Interviewer: Which surface of the target does this antibody cover? The target is ThiS, a sulfur carrier protein from Verrucomicrobiota, and the binder is an Fv with a heavy chain, HC, and a light chain, LC.
Target, ThiS: MQILLNGEKRALDGPVSVRSLLESLGLAGKPVVVEKNQTALLPRELDSATLAEGDVIEVVQITAGG
Starting antibody, HC then LC: VH: QVQLQQSGAELMNPGASVKISCKSTGYDVTFESMEWVKQRPGHGLEWMGEIDIFIGLTNHNEKFKGKAIFTADASSNTAYMELSSLTSEDSAVYYCARGDLDEPSSLQYWGQGTLVTVSA VL: DVLMTQTPLSLPVSLGDQASISCRSSQTVSTVPGITFLEWYLQKPGQSPKLLIYKASNRASGVPDRVSGSGSGTDFTLKISRVEAEDLGVYYCFQSLKSPPTFGGGTKLEIK

Computed backbone of the complex, before any changes:
């Protein structure tokens, strides 16, 4: 399965959740904003949202450095 | 340790509006929902909706659209729920609750509850 | 909305008894590949609800071993192996997969 992650193609093994993607990126338990196909996900949705072939995913880690 | 502190009890006239606050302390807040739960005597617990405190995105139980408005002030780690056009059916204890980054769909932390009483 | 049906509505017990509470959902509350978004909460008199079990079977921090959850699909059970006074109160199941998240009607665990 392939997705577009932050503008770059990424291959994934089988059906996975957004939570699983975040874990593979080292972002589990970290403050992030995730958009799936231009729709921002509520924090509660991160565990239940799933990825499909061709999904466009944007992940932004939020820092207090603003 | 996260703590949720809600504003105090309210005695309200029918038709009025009330705004309940819920302040988070004991952590640095980013990307977390605040969720709201109603408990009428004899009716158990009822999920009302949620707001992402950082980006302001909301999700309502359809039953409470038009009754409840959720807002937040991320700089003070405070969420608000405003109830409008109060009737006796709005007399309840209202809780704020939230998960954490590890389990965002679970309500690990609860406020102490805010009693709203609407006079007859 | 997903209807969450708890049985029994009231469960009188003696201290030291085993207790078992059932929760059934009108729709599955599991995803593919099988994460189950079913939780159990206890509300003691005069207190806020407290999370006991998440994802059907995981105990929240500070919850004793005698409290356990099980089940999948639409049928879920909370068990208390030896009831103590601190276990008394109203137990709620809760699904958080389908919007809106919904609670069961509650089961009051009380002394005979």
């Amino acid at each position: 399965m392939q997705i577009l992650l932050n503008g770059e193609k990424r291959a994934l093994d089988g059906p996975v959740s957004v939570r699983s993607l975040l874990e593979s990126l080292g972002l589990a338990g970290k403050p992030v904003v995730v958009e799936k196909n231009q729709t921002a996900l509520l924090p509660r949705e991160l565990d239940s949202a799933t990825l499909a072939e061709g999904d466009v995913i944007e992940v932004v880690q939020i820092t207090a450095g603003g | 340790q996260v703590q949720l502190q809600q504003s105090g009890a309210e005695l309200m006239n029918p038709g009025a509006s009330v705004k309940i606050s819920c302040k988070s302390t004991g952590y640095d807040v980013t990307f977390e929902s605040m969720e709201w739960v109603k408990q009428r005597p004899g009716h158990g617990l009822e999920w009302m909706g949620e707001i992402d405190i950082f980006i302001g995105l909301t999700n309502h139980n359809e039953k409470f659209k038009g009754k409840a408005i959720f807002t937040a002030d991320a700089s003070s780690n405070t969420a608000y729920m405003e109830l409008s056009s109060l009737t006796s059916e709005d007399s309840a204890v209202y809780y704020c609750a939230r998960g954490d980054l590890d389990e965002p769909s679970s309500l690990q932390y609860w406020g102490q509850g805010t009693l709203v009483t609407v006079s007859a | 909305d997903v209807l969450m049906t708890q049985t029994p509505l009231s469960l009188p017990v003696s201290l030291g008894d085993q207790a078992s509470i059932s929760c059934r959902s009108s729709q599955t509350v599991s995803t593919v590949p099988g994460i189950t978004f079913l939780e159990w909460y206890l509300q003691k008199p005069g207190q806020s609800p407290k999370l006991l079990i998440y994802k059907a079977s995981n105990r929240a921090s500070g919850v004793p071993d005698r409290v356990s959850g099980s089940g999948s699909g639409t049928d879920f059970t909370l068990k208390i192996s030896r009831v103590e006074a601190e276990d008394l109160g109203v137990y709620y199941c809760f699904q958080s997969l389908k919007s809106p998240p919904t609670f069961g009607g509650g089961t009051k665990l009380e002394i005979k």

Designer: It covers a mixed surface. One side is greasy: P31, V33, L42 and I62 of the target. The other is polar and charged: S17, R44, D47 and S48. In the starting model, HC F31 and F54 lie on the greasy side, HC L57 and N59 touch L42, and HC E50 forms a salt bridge with R44. On the light chain, F37 rests against D47 and S48, and K55 pairs with D47. Numbering runs straight along each chain. Nothing here has been measured: the structures and the effects of every mutation are computed, so real binding remains unknown.

Interviewer: Start with LC P33D, in CDR-L1. Is it harmful or helpful to the complex with the target?

Designer: In the parent, P33 has no steady contact with the target. The prediction is helpful, by a plain margin, so P33D joins the parent. D33 now hydrogen-bonds to S17 of the target, both to its backbone and to its side chain. Proline's side chain can't form such bonds, which probably explains much of the gain.

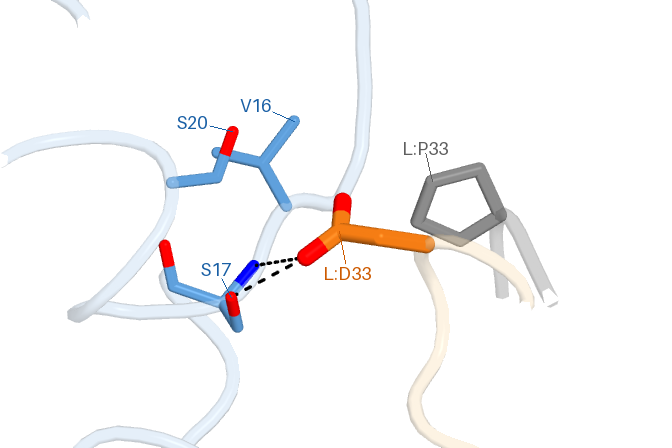
LC P33D, with the old side chain in gray, the new one in orange and target residues V16, S17 and S20 in blue. Dashes in these pictures mark polar contacts in a single prediction; some don't hold up in repeat predictions, and the text doesn't count them.

Interviewer: Next, a triple: HC I55K, LC T31I and LC S96R. True or false: relative to the parent, it would favor binding to the target.

Designer: HC I55 only grazes A40 of the target. LC T31 rests on D47, and the backbone of LC S96 hydrogen-bonds to R44. False; the triple is predicted to disfavor binding, and strongly, so the parent stays. The model no longer places the complex with confidence, so there are no new contacts to read. S96R brings a positive charge towards R44, a likely source of repulsion, but the three mutations can't be separated.

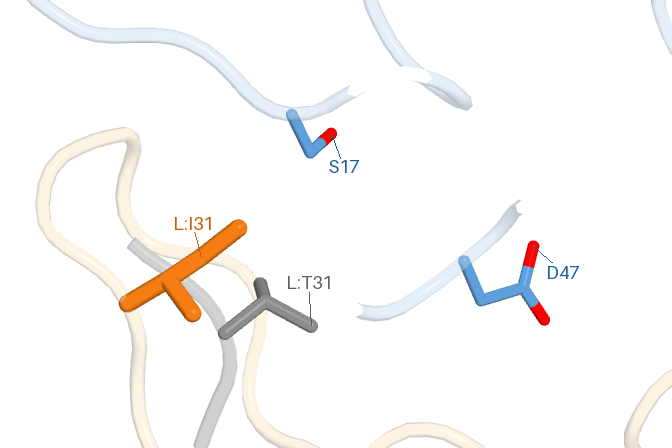
LC T31I, shown with target residues S17 and D47.

Interviewer: Back to CDR-L1 with a single mutation, LC D33I. Helps, hurts, or neutral?

Designer: D33 holds S17 through those two hydrogen bonds. I33 hurts, and the predicted loss is large; the parent keeps D33. No reliable arrangement of the complex comes out of the model. Isoleucine's side chain can't hydrogen-bond, so losing the link to S17 is the likely reason.

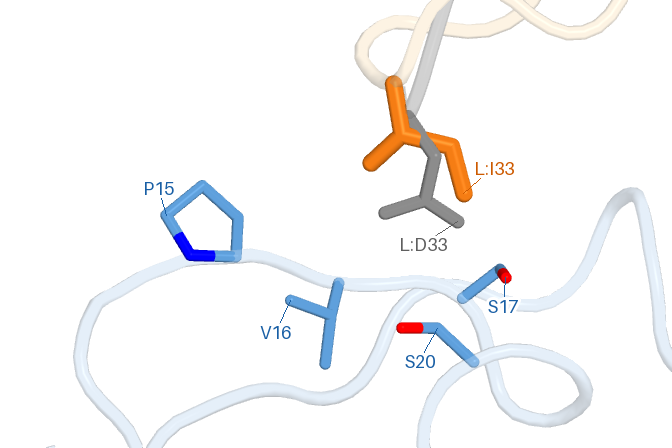
LC D33I laid onto the earlier design's pose, with target residues P15, V16, S17 and S20.

Interviewer: I'm planning to introduce HC L101Y + HC S105Q + LC L97P. What happens to binding?

Designer: HC L101 packs against G29 and P31 of the target, HC S105 lies loosely near R44 and D47, and LC L97 covers D47 and S48. Predicted binding decreases, plainly but not drastically, and the parent is unchanged. Y101 reaches K30 as well, and Q105 gains hydrogen bonds to R44 and D47. Against that, P97 keeps only a faint touch on S48, and HC F31 moves off P31, I62 and A64 onto P43. The lost nonpolar contact may outweigh the new polar ones, though no single mutation can be blamed.

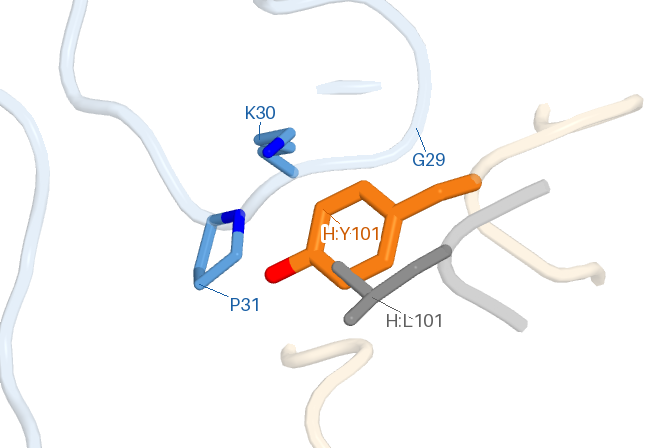
HC L101Y, shown with target residues G29, K30 and P31.

Interviewer: LC S30L, again in CDR-L1. Harmful or helpful?

Designer: S30 has no steady contact with the target. The prediction is helpful, a plain improvement, and L30 enters the parent. Yet L30 doesn't settle on the target either, and HC F31 loses its contact with A64. The contacts don't explain this gain.

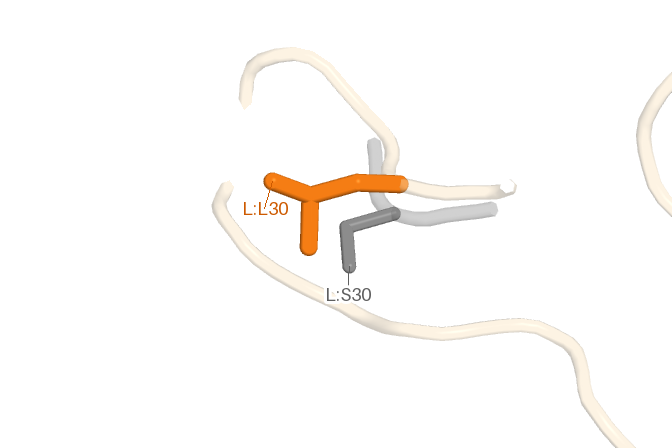
LC S30L, with no target residue close enough to be drawn.

Interviewer: Now two charge reversals on the heavy chain, E50K + D102R. True or false: the pair would favor binding relative to the parent.

Designer: E50 packs on L42 and forms a salt bridge with R44 of the target, while D102 just brushes G29. False; binding is predicted to be disfavored, by a wide margin, and the parent holds. The modelled complex loses its definition. K50 would set a positive charge near R44 where a negative one had been, so repulsion is a reasonable inference, but D102R may contribute too.

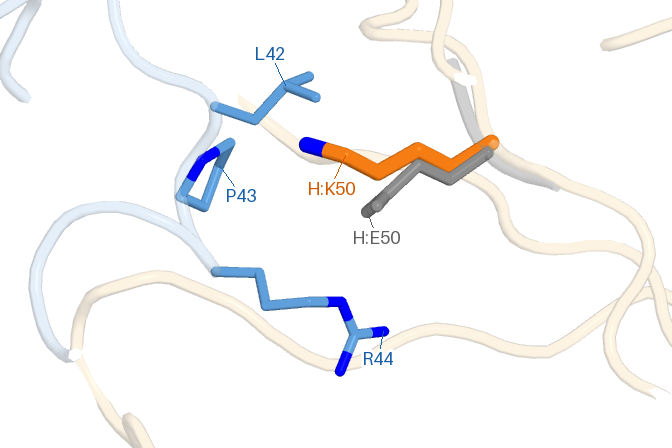
HC E50K laid onto the earlier design's pose, with target residues L42, P43 and R44.

Interviewer: Rate HC F31L + LC S96D: helps, hurts, or neutral?

Designer: In this parent, HC F31 packs against P43 of the target, and the backbone of LC S96 bonds to R44. The rating is hurts, with a large predicted loss, so neither mutation is kept. Again the model commits to no binding arrangement. Leucine lacks the flat aromatic ring that phenylalanine lays on proline, which may matter. D96 is a puzzle, since its charge ought to suit R44, and the pair can't be split.

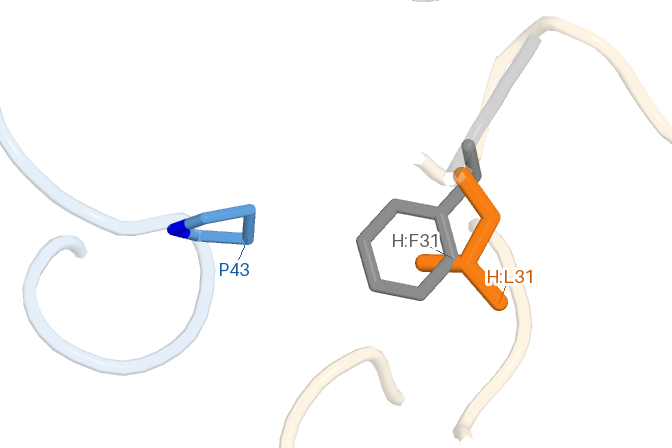
HC F31L, shown with target residue P43.

Interviewer: I'm planning to introduce HC S105N + LC D33E + LC L97R. What happens to binding?

Designer: HC S105 sits loosely by R44 and D47, LC D33 makes its two hydrogen bonds to S17, and LC L97 packs on D47 and S48. Binding is predicted to decrease sharply, and the parent carries on unaltered. The interface can't be placed with any certainty. E33 keeps the negative charge but is longer, so it may fit less well against S17; the round doesn't show which mutation does the damage.

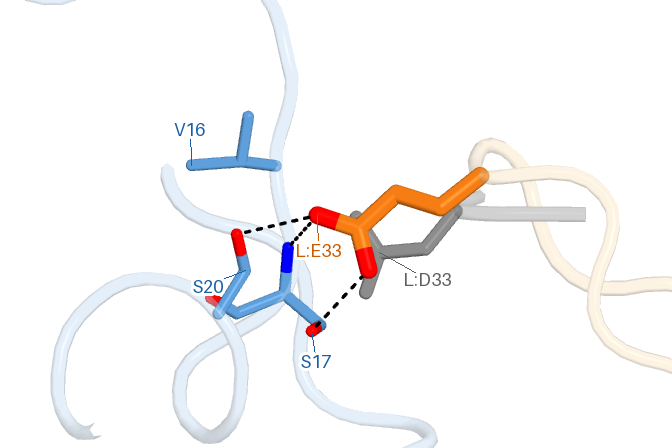
LC D33E, shown with target residues V16, S17 and S20.

Interviewer: HC D28L together with LC S96G. Harmful or helpful to the complex?

Designer: HC D28 has no steady contact, and LC S96 offers its backbone to R44 of the target. Helpful, the predictions say, by a plain margin, and both mutations enter the parent. G96 keeps that backbone hydrogen bond. Nearby, HC E35 now packs on R44 and HC S105 hydrogen-bonds to R44 and D47, while HC E50 gives up its salt bridge. Glycine has no side chain to crowd R44, which may help, but the share of each mutation is unknown.

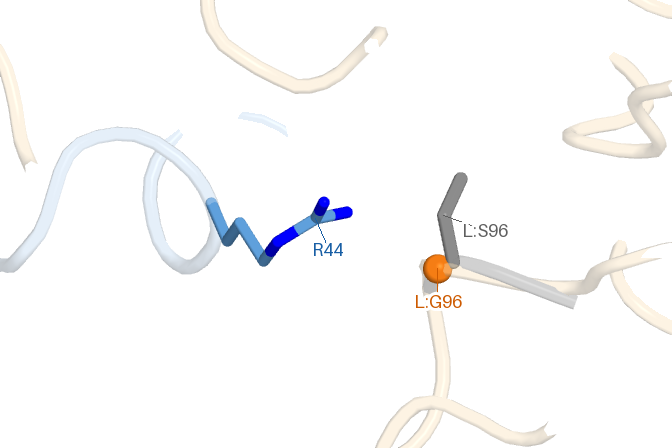
LC S96G, shown with target residue R44.

Interviewer: HC E32L + D52S removes two negative charges. True or false: it would favor binding relative to the parent.

Designer: E32 has no steady contact, and D52 only skims L42 and P43 of the target. False; binding would be roughly unaffected, by prediction, and the parent stays. L32 now lightly touches P43, and S52 lightly touches L42. With contacts this slight before and after, a small effect is unsurprising.

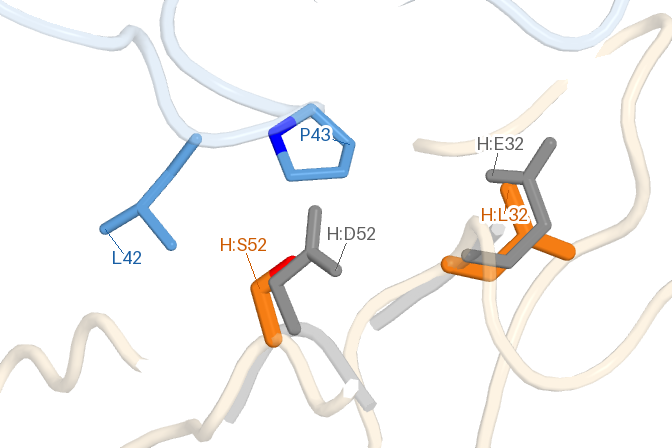
HC E32L and HC D52S, shown with target residues L42 and P43.

Interviewer: Rate HC E50R + HC D52E + LC L97Y: helps, hurts, or neutral?

Designer: HC E50 packs on L42, HC D52 skims L42 and P43, and LC L97 covers D47 and S48. Hurts, and the predicted drop is large; the parent is kept. The model gives no trustworthy pose. R50 would bring a positive charge close to the target's R44, the likeliest problem on simple charge grounds, though the other two mutations aren't cleared.

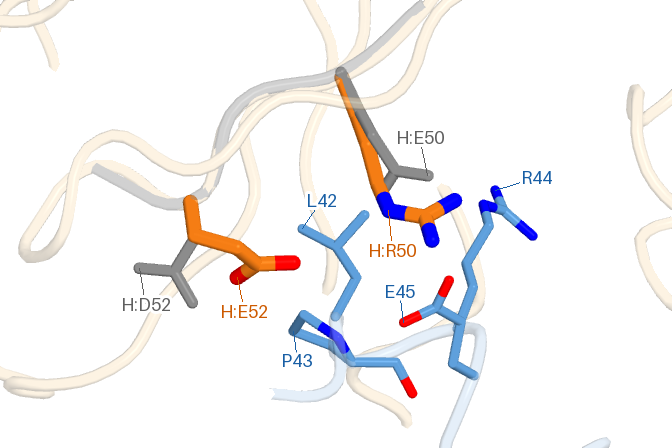
HC E50R and HC D52E laid onto the earlier design's pose, with target residues L42, P43, R44 and E45.

Interviewer: I'm planning to introduce HC D102E + LC T31N + LC T36N. What happens to binding?

Designer: HC D102 barely reaches G29 of the target, LC T31 lies lightly near D47, and LC T36 has no steady contact. Predicted binding increases, plainly, and all three become part of the parent. The side chain of N31 hydrogen-bonds to the backbone of D47. E102 and N36 make no steady contact, and two bonds disappear: HC S105 to D47, and the backbone of LC G96 to R44. N31's new bond is the most visible candidate for the gain, but it isn't isolated.

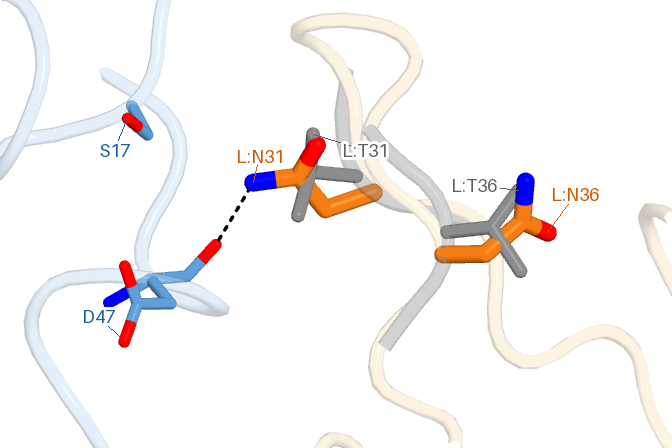
LC T31N and LC T36N, shown with target residues S17 and D47.

Interviewer: HC Q108I, in CDR-H3. Harmful or helpful?

Designer: Q108 has no steady contact with the target. Neither; the prediction is roughly neutral, and Q108 remains in the parent. I108 makes no steady contact either, which fits the lack of effect.

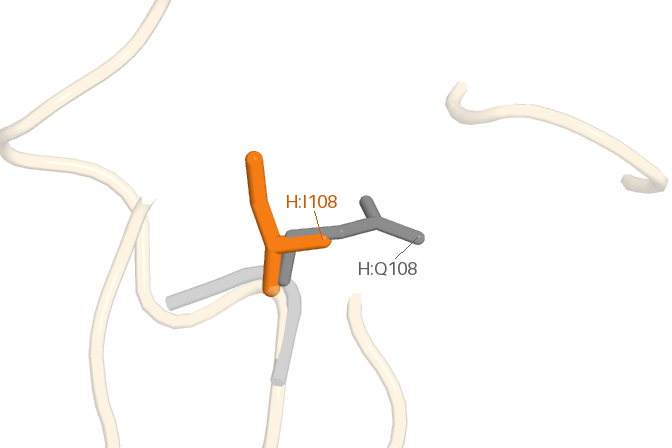
HC Q108I, with no target residue close enough to be drawn.

Interviewer: What about putting the aspartate back with HC L28D? True or false: it would favor binding relative to the parent.

Designer: L28 makes no steady contact. False; predicted binding is about the same, and the parent keeps L28. D28 stays clear of the target too. Elsewhere, HC P104 now packs on R19 and HC S105 hydrogen-bonds to D47, without a clear benefit. In this background, leucine at 28 seems to offer no particular advantage.

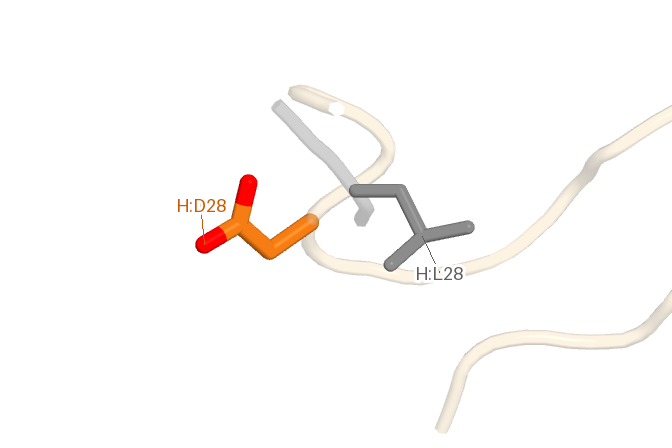
HC L28D, with no target residue close enough to be drawn.

Interviewer: HC N59Y, in CDR-H2: helps, hurts, or neutral?

Designer: N59 packs on L42 of the target. Y59 hurts, with a large predicted loss, and the parent keeps N59. Oddly, Y59 still packs on L42, and the contacts of HC P104 with R19 and HC S105 with D47 appear as well. The contacts don't explain the result. Tyrosine's greater bulk may be poorly tolerated here, but that is only a guess from size.

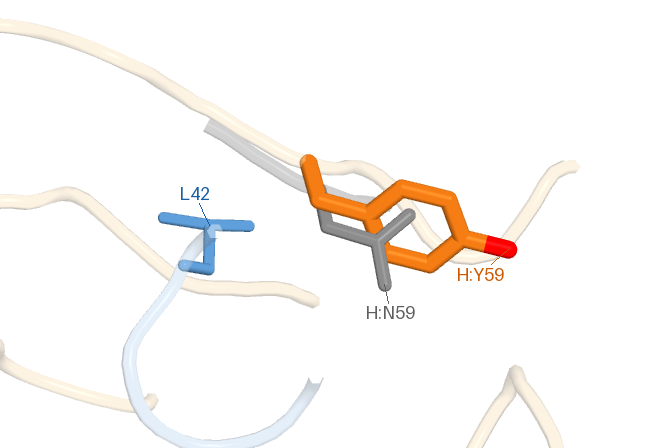
HC N59Y, shown with target residue L42.

Interviewer: Which design stands as the best overall?

Designer: The parent from the round with HC D102E + LC T31N + LC T36N. It is predicted to be far better than the start, with a confidently modelled interface. It also carries LC P33D, LC S30L, HC D28L and LC S96G.
Final antibody, HC then LC: VH: QVQLQQSGAELMNPGASVKISCKSTGYLVTFESMEWVKQRPGHGLEWMGEIDIFIGLTNHNEKFKGKAIFTADASSNTAYMELSSLTSEDSAVYYCARGDLEEPSSLQYWGQGTLVTVSA VL: DVLMTQTPLSLPVSLGDQASISCRSSQTVLNVDGINFLEWYLQKPGQSPKLLIYKASNRASGVPDRVSGSGSGTDFTLKISRVEAEDLGVYYCFQGLKSPPTFGGGTKLEIK

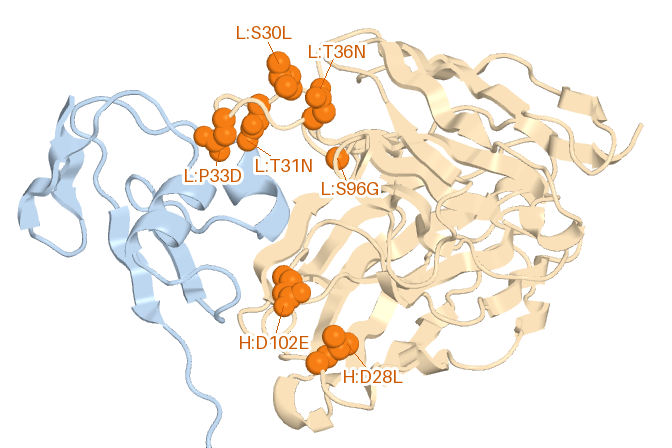
The whole final complex, target pale blue and binder pale orange, with the side chains that differ from the start as orange spheres.

Interviewer: So what does this target want from a binder?

Designer: On the greasy side, the predictions favor nonpolar side chains: HC F31 and F54 near I62, HC L57 on A40 and L42, and HC L101 on G29 and P31. F31L fails only alongside another mutation, so the need for an aromatic ring there is likely, not shown. HC N59 is best left alone, since tyrosine does badly by itself.

Near R44, they favor negative charge. HC E35 forms a salt bridge with it in the final model, and both lysine and arginine at HC 50 appear in strongly losing combinations. LC 96 seems to want something small: glycine sits in a winning pair, while arginine and aspartate sit in losing groups.

The clearest lesson is LC D33 on S17. Aspartate beats both proline and isoleucine in single swaps, and glutamate loses in company. Beside it, a polar residue at LC 31 looks better than isoleucine, with asparagine reaching the backbone of D47. LC L97 is worth keeping over D47 and S48, as proline, arginine and tyrosine all appear in losing groups, though never alone.

Avoid adding positive charge around R44, or giving up the hydrogen bonds to S17. HC 28 and 108, away from the target, look tolerant, so changes there promise little.